# Mutating a minibinder against an Acetobacter winged helix protein

The target is a winged helix DNA-binding protein from Acetobacter.

Target sequence: MAETRRKTGKNHAVQLPDGADMERAFVVSSLNIAMPEKVFRDFEYALNSMTMTFQRWMRHGMIQAGHPELSALEILVLRSVNQNGPDESIASVMAHLQLSERHPLDYALKKLDRLGLITRRRQRKEVFVGLTDKGRKACRDHARLQHQCLLAAMPQDRKIANMALTELTGMIRQLAAIYDHAIAVSDAT

Starting minibinder: MSKKSKLERKLDKMILSFFVNAILFAILLDMIADYEKGEYKDSDEVIEDYMKIKRKAMKELDKV

Structure prediction before any mutation:
């Protein structure tokens, strides 16, 4: 196994993990019901805080775009249709947003339709959702604010920025899958 | 200790994989800092070195 010696002479703390280090991570993570309650509580508080802050950011952006009445779910629906349109099925929206219940989505769609932000079209037994010009403008205004406030500060080397965000995205998805599977484990006992 | 179900063993592996990837992410951040100091020729070099580390870590994870 080849070691990369980029920073020759640097301390051992920065070197590649070995099997013993990974085994120690195993013991801490997998079966440690004696894990300090504070550390795990702090972690879950951070997850919740991030969720609340992200939702505030989304709503702030739509307020700036002239749509102060939109919930986080309604905004996410708009963005999903904008990204995956011109017509997106309800099943596709549920899959992209990982929604487990249809009723909140139906309510969001009715409100977005009433506000003139989406169109709905039935074909056979499926409903397809598209954006109106007003809905597309709302999404563009939101994206402009996101670029100005967040994306413009990212590293200029797009390959590095893309890699870092891709790795982080994968970790967030892993955590979501862990909670989903923990529910399945709990239900089976 | 206890006899674990198939579902419980899968959950354990998922949690371990998450923490392995957390360690890998910390390493990536350190490598990005080195790149910004000019210690790499280009971003392709960083990506290749990181992927070597990740592949090694994933092989070790598979042994468990």
């Amino acid at each position: 196994m080849a070691e990369t010696r980029r920073k020759t002479g640097k301390n051992h703390a920065v070197q590649l993990p070995d099997g013993a280090d990974m085994e120690r991570a195993f013991v801490v993570s997998s079966l440690n019901i004696a894990m300090p309650e504070k550390v795990f509580r702090d972690f879950e508080y951070a997850l919740n805080s991030m969720t609340m802050t992200f939702q505030r950011w989304m709503r702030h952006g739509m307020i700036q775009a002239g749509h102060p009445e939109l919930s986080a779910l309604e905004i996410l629906v708009l963005r999903s249709v904008n990204q995956n349109g011109p017509d997106e099925s309800i099943a596709s929206v549920m899959a992209h947003l990982q929604l487990s219940e249809r009723h909140p989505l139906d309510y969001a769609l009715k409100k977005l339709d009433r506000l003139g932000l989406i169109t709905r079209r039935r074909q056979r037994k499926e409903v397809f959702v598209g954006l109106t010009d007003k809905g597309r403008k709302a999404c563009r205004d939101h994206a402009r604010l996101q670029h100005q406030c967040l994306l413009a500060a990212m590293p200029q080397d797009r390959k590095i920025a893309n890699m870092a965000l891709t790795e982080l995205t994968g970790m967030i998805r892993q955590l979501a899958a862990i909670y989903d599977h923990a529910i399945a484990v709990s239900d089976a006992t | 200790m206890s006899k674990k179900s198939k579902l419980e063993r899968k959950l354990d592996k998922m949690i371990l994989s998450f923490f392995v990837n957390a360690i890998l992410f910390a390493i990536l951040l350190d490598m990005i800092a080195d790149y910004e100091k000019g210690e790499y020729k280009d971003s392709d070099e960083v990506i290749e070195d990181y992927m070597k580390i990740k592949r090694k870590a994933m092989k070790e994870l598979d042994k468990v």

Every structure and binding outcome here is predicted by computation, not measured.

Step 1. M14W + K56G is predicted to weaken binding. The binder's Met14 rests against the target's Ala177, Ile178 and His181, while Lys56 has no lasting contact. The mutant cannot be placed with confidence, so its contacts are unknown. Tryptophan may be too bulky here, or glycine may loosen the binder's second helix. The starting sequence remains the working design.

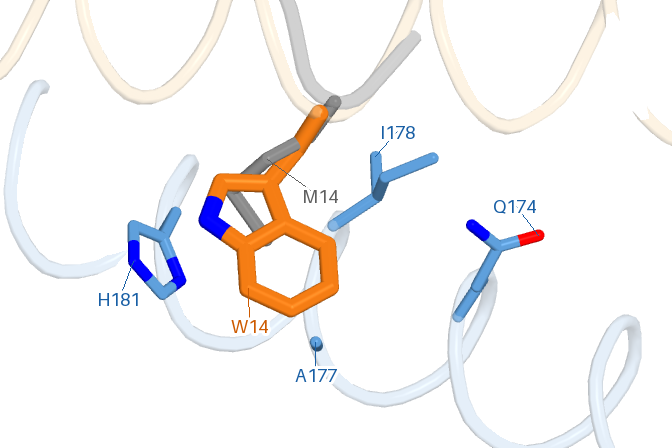
M14W near the target's Gln174, Ala177, Ile178 and His181, with the old side chain gray, the new one orange and target residues blue. Only one of the repeated predictions is pictured each time, with dashes for its possible hydrogen bonds; the discussion ignores those that don't recur across predictions.

Step 2. L11S leaves predicted affinity about the same and is not kept. Leu11 nestles among the target's Ile178, His181, Ala182 and Val185, whereas serine only grazes His181. The binder's Leu7 picks up Val185, which may partly make up for the lost packing.

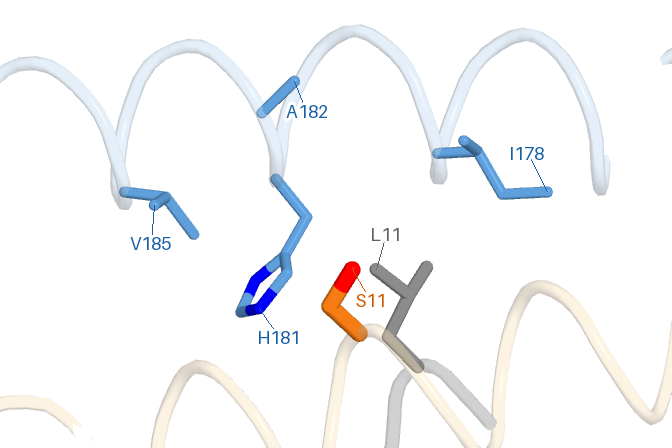
L11S beside the target's Ile178, His181, Ala182 and Val185.

Step 3. E45K + D49E is computed to be roughly neutral. Neither position, both in the binder's second helix, holds a steady target contact before or after. The binder shifts and its Leu16 leaves the target's Phe26, at no apparent cost. The working design stays as it is.

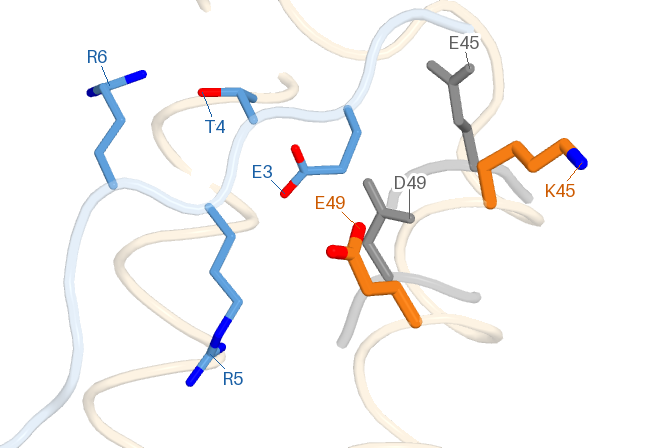
E45K + D49E with the target's Glu3, Thr4, Arg5 and Arg6.

Step 4. With E45D + L61N, predicted binding hardly changes, and the pair is dropped. Old and new side chains alike lack stable contacts with the target. As the binder moves, its Leu16 again loses the target's Phe26, and its Ile53 loses the target's Leu16, suggesting that these contacts are dispensable.

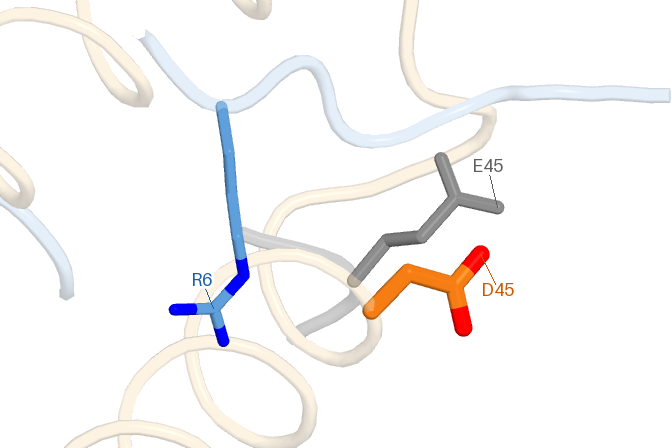
E45D with the target's Arg6.

Step 5. E39D is expected to make little difference. It shortens an acidic side chain in the loop between the binder's helices while preserving the charge, and neither version engages the target consistently. Glu39 stays.

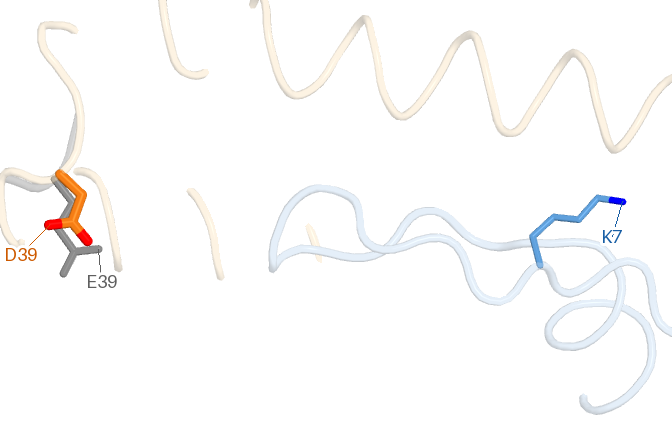
E39D with the target's Lys7.

Step 6. L28V sharply decreases predicted affinity and is discarded. Leu28, in the binder's first helix, lies against the target's Met163; with valine, no reliable binding arrangement emerges. Valine is shorter and branches right next to the backbone, so it may both fall short of the target and sit less comfortably in a helix.

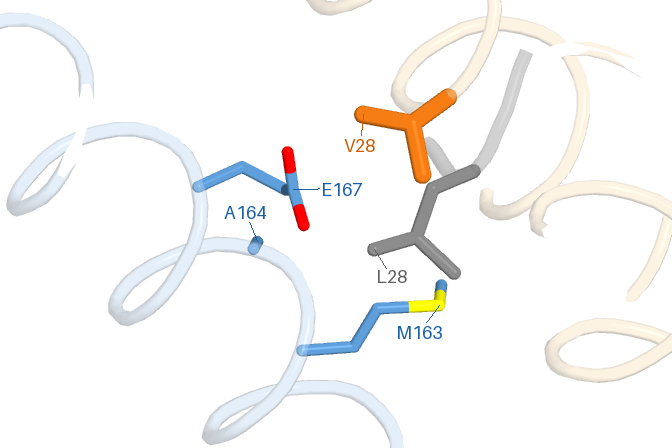
L28V near the target's Met163, Ala164 and Glu167.

Step 7. D12T is predicted to strengthen binding and enters the working design. Asp12 has no steady partner, while threonine brushes the target's Phe26. Elsewhere, the binder's Leu7 gains Val185 and its Glu39 forms a salt bridge with the target's Arg5. Removing a charge near an aromatic ring may help, though so light a touch does not fully explain the gain.

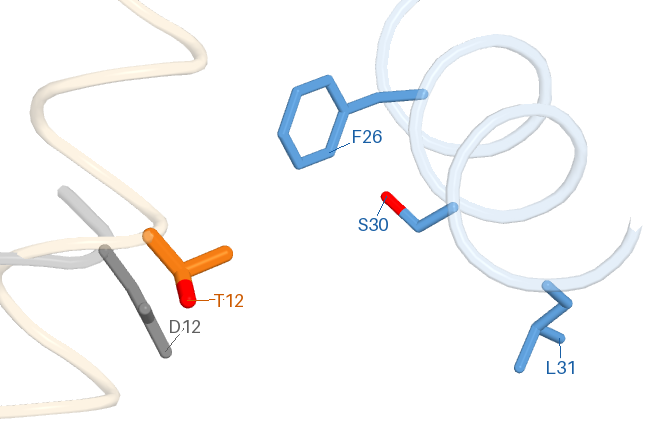
D12T with the target's Phe26, Ser30 and Leu31.

Step 8. The V20F + L28M mutant is predicted to bind more tightly and becomes the working design. Phe20 meets the target's Met22, as valine did. Leu28 by now touches Met163 and Ala164, and the longer, flexible methionine reaches Glu167 too. The binder resettles: its Ile32, Ile47 and Lys54 add packing against Met163, Ile160 and Glu167 respectively, while its Phe25 loses Ala164 and the Arg5 salt bridge disappears. Neither mutation can be credited alone.

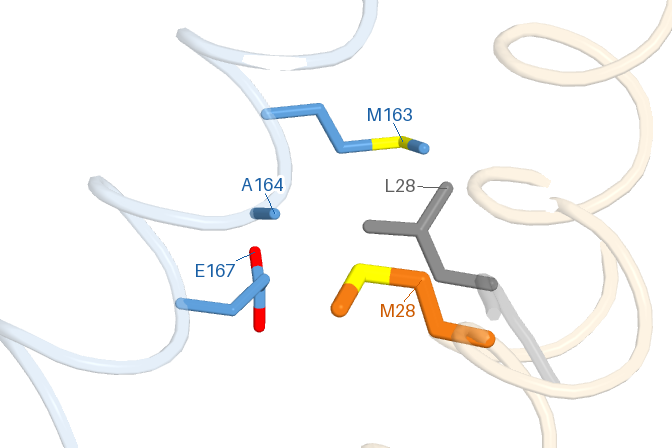
L28M beside the target's Met163, Ala164 and Glu167.

Step 9. M28I is computed to be unfavorable, so methionine stays. Isoleucine retains the target's Ala164 and Glu167 but loses Met163. The binder's Ile32 also lets go of Met163, its Phe25 trades Glu167 for Ala164, and Val46 replaces Ile47 against the target's Ile160. Isoleucine shares valine's early branch, so this position seems to prefer a side chain that extends outward before adding bulk.

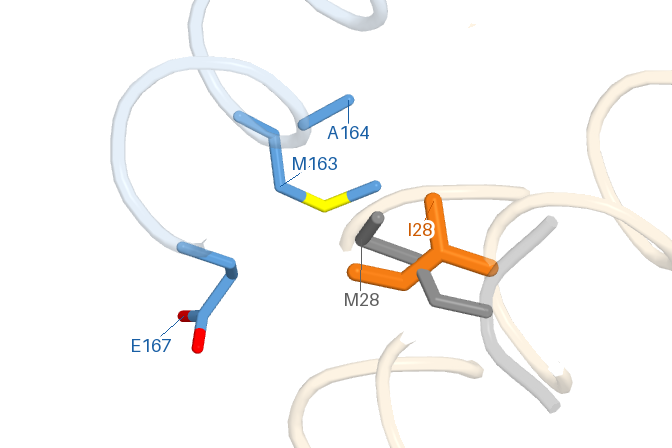
M28I beside the target's Met163, Ala164 and Glu167.

Step 10. D30E has essentially no effect on predicted affinity and is set aside. Asp30 only skims the target's Lys7 and Val14, and glutamate finds no regular partner. The binder shifts, bringing its Glu60 onto Met22 and its Val64 onto Phe26, but these extra contacts bring no evident net benefit.

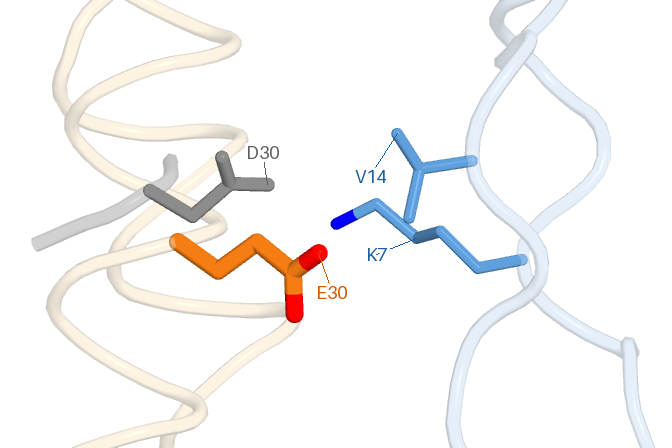
D30E with the target's Lys7 and Val14.

Step 11. F18S is expected to hurt binding badly, and the working design keeps Phe18. Its ring lies against the target's Met171 and Ile178, whereas serine makes only glancing contact with Gln174 and Ile178. The small polar side chain probably leaves a hydrophobic patch uncovered, and a new contact between the binder's Val64 and Phe26 does not make up for it.

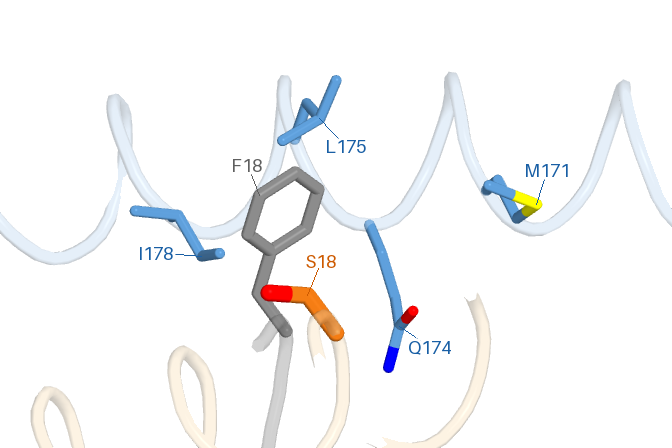
F18S beside the target's Met171, Gln174, Leu175 and Ile178.

Step 12. With I23E, predicted affinity increases, and the mutation is carried forward. Ile23 has no lasting contact, but glutamate settles against the target's Gln15 as the binder repositions. A polar side chain plausibly suits this polar neighbor better. No hydrogen bond to Gln15 is seen, however, and the repositioning may itself contribute.

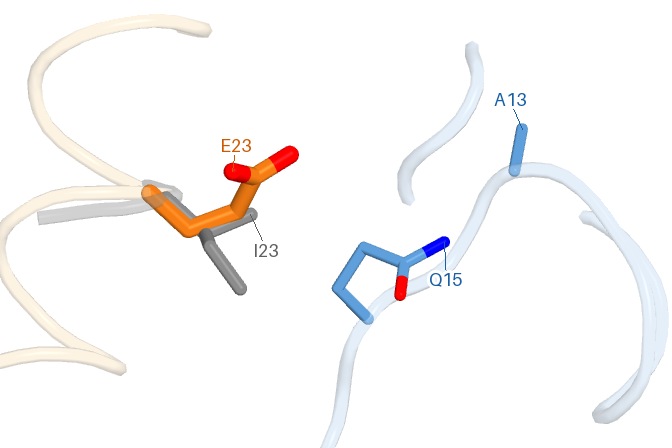
I23E with the target's Ala13 and Gln15, the old binder overlaid on the new pose.

Step 13. F18A is predicted to weaken binding greatly and is rejected. In the current working design, Phe18 spans the target's Met171, Gln174, Leu175 and Ile178. Alanine scarcely reaches Gln174 and Ile178, although the binder's Asn21 adds packing against Gln174. Since nonpolar, helix-friendly alanine suffers as serine does, the likely problem in both cases is the loss of a large hydrophobic side chain.

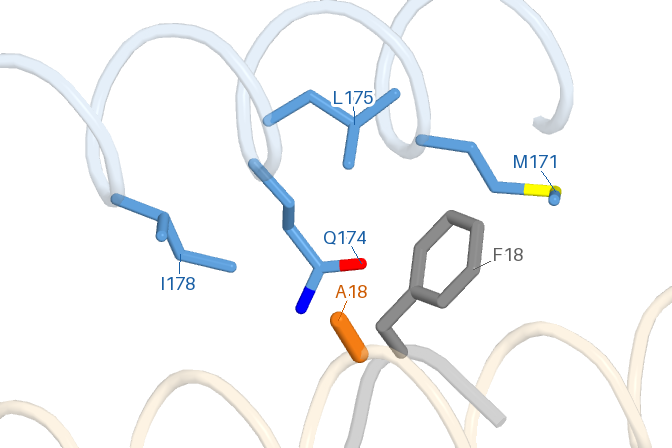
F18A beside the target's Met171, Gln174, Leu175 and Ile178.

Step 14. L7F + Y50R is computed to be strongly unfavorable and is not adopted. Leu7 touches the target's Val185 and makes a backbone hydrogen bond to His181. Tyr50 lies across Met163 and Glu167 and hydrogen-bonds to the latter. The mutant has no trustworthy modelled pose. Phenylalanine might crowd its site, or arginine, despite a charge that suits Glu167, might replace the tyrosine ring poorly; this step cannot separate the two.

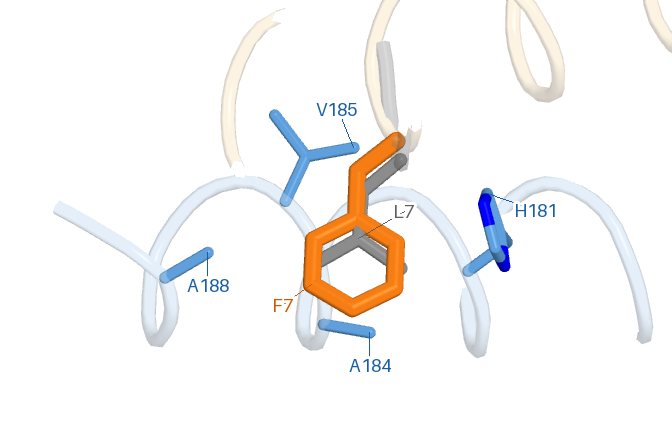
L7F near the target's His181, Ala184, Val185 and Ala188.

Step 15. The L11F mutant is predicted to bind more weakly, so Leu11 stays. Phenylalanine touches the same target residues as leucine: Ile178, His181, Ala182 and Val185. The contacts therefore do not explain the decline. Given that serine was tolerated in the starting design, this site may accept a smaller side chain more readily than a bulky ring.

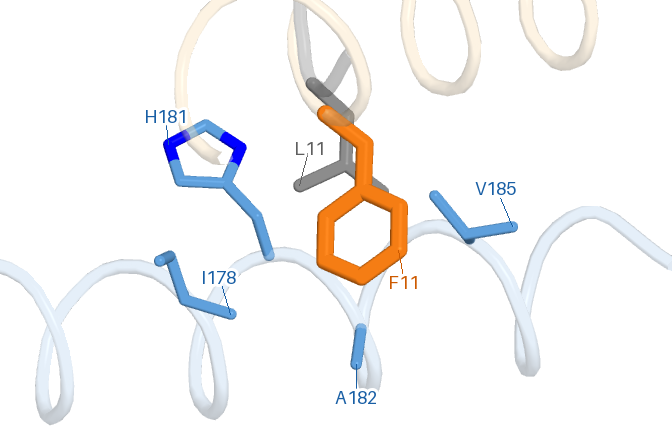
L11F beside the target's Ile178, His181, Ala182 and Val185, the old binder overlaid on the new pose.

The best design overall is the one from step 12, carrying D12T + V20F + I23E + L28M. It has a confidently modelled interface and is predicted to bind much more tightly than the starting design.

Final minibinder: MSKKSKLERKLTKMILSFFFNAELFAIMLDMIADYEKGEYKDSDEVIEDYMKIKRKAMKELDKV

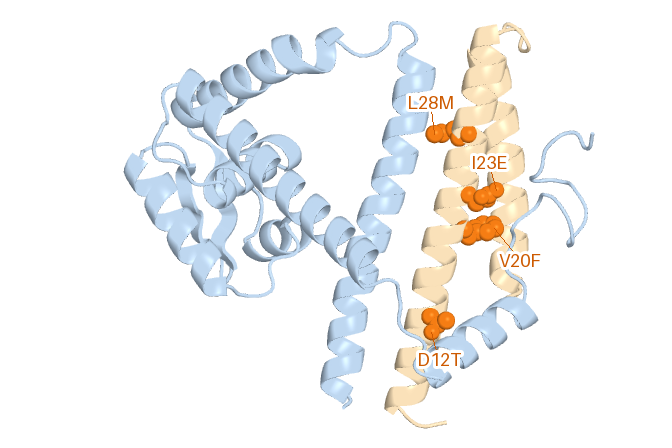
The final complex, with the target pale blue, the binder pale orange and side chains that differ from the start as orange spheres.

For this target, the predictions favor a binder that covers the largely hydrophobic strip from Ile160 to Val185. The clearest needs are a large hydrophobic side chain at binder position 18, with phenylalanine over Met171, Leu175 and Ile178, and methionine or leucine at 28, facing Met163 and Ala164. The binder's Leu7, Leu11, Met14, Phe25, Ile32 and Ile47 extend this packing, though most were not tested individually.

Polar contacts accompany the strip in the final model. The binder's Ser17 and Asn21 hydrogen-bond to Gln174, Tyr35 to Asp157 and Tyr50 to Glu167, while its Asp44 and Lys54 form salt bridges with Lys159 and Glu167. The predictions also favor threonine over aspartate at binder position 12 and glutamate over isoleucine at 23. Phe20, favored only together with Met28, ends up against the target's Leu16 and Pro17.

The predictions argue against small residues at binder position 18, valine or isoleucine at 28, phenylalanine at 11, and the pairs M14W + K56G and L7F + Y50R. The mutations tried at 30, 39, 45, 49 and 61 are expected to matter little.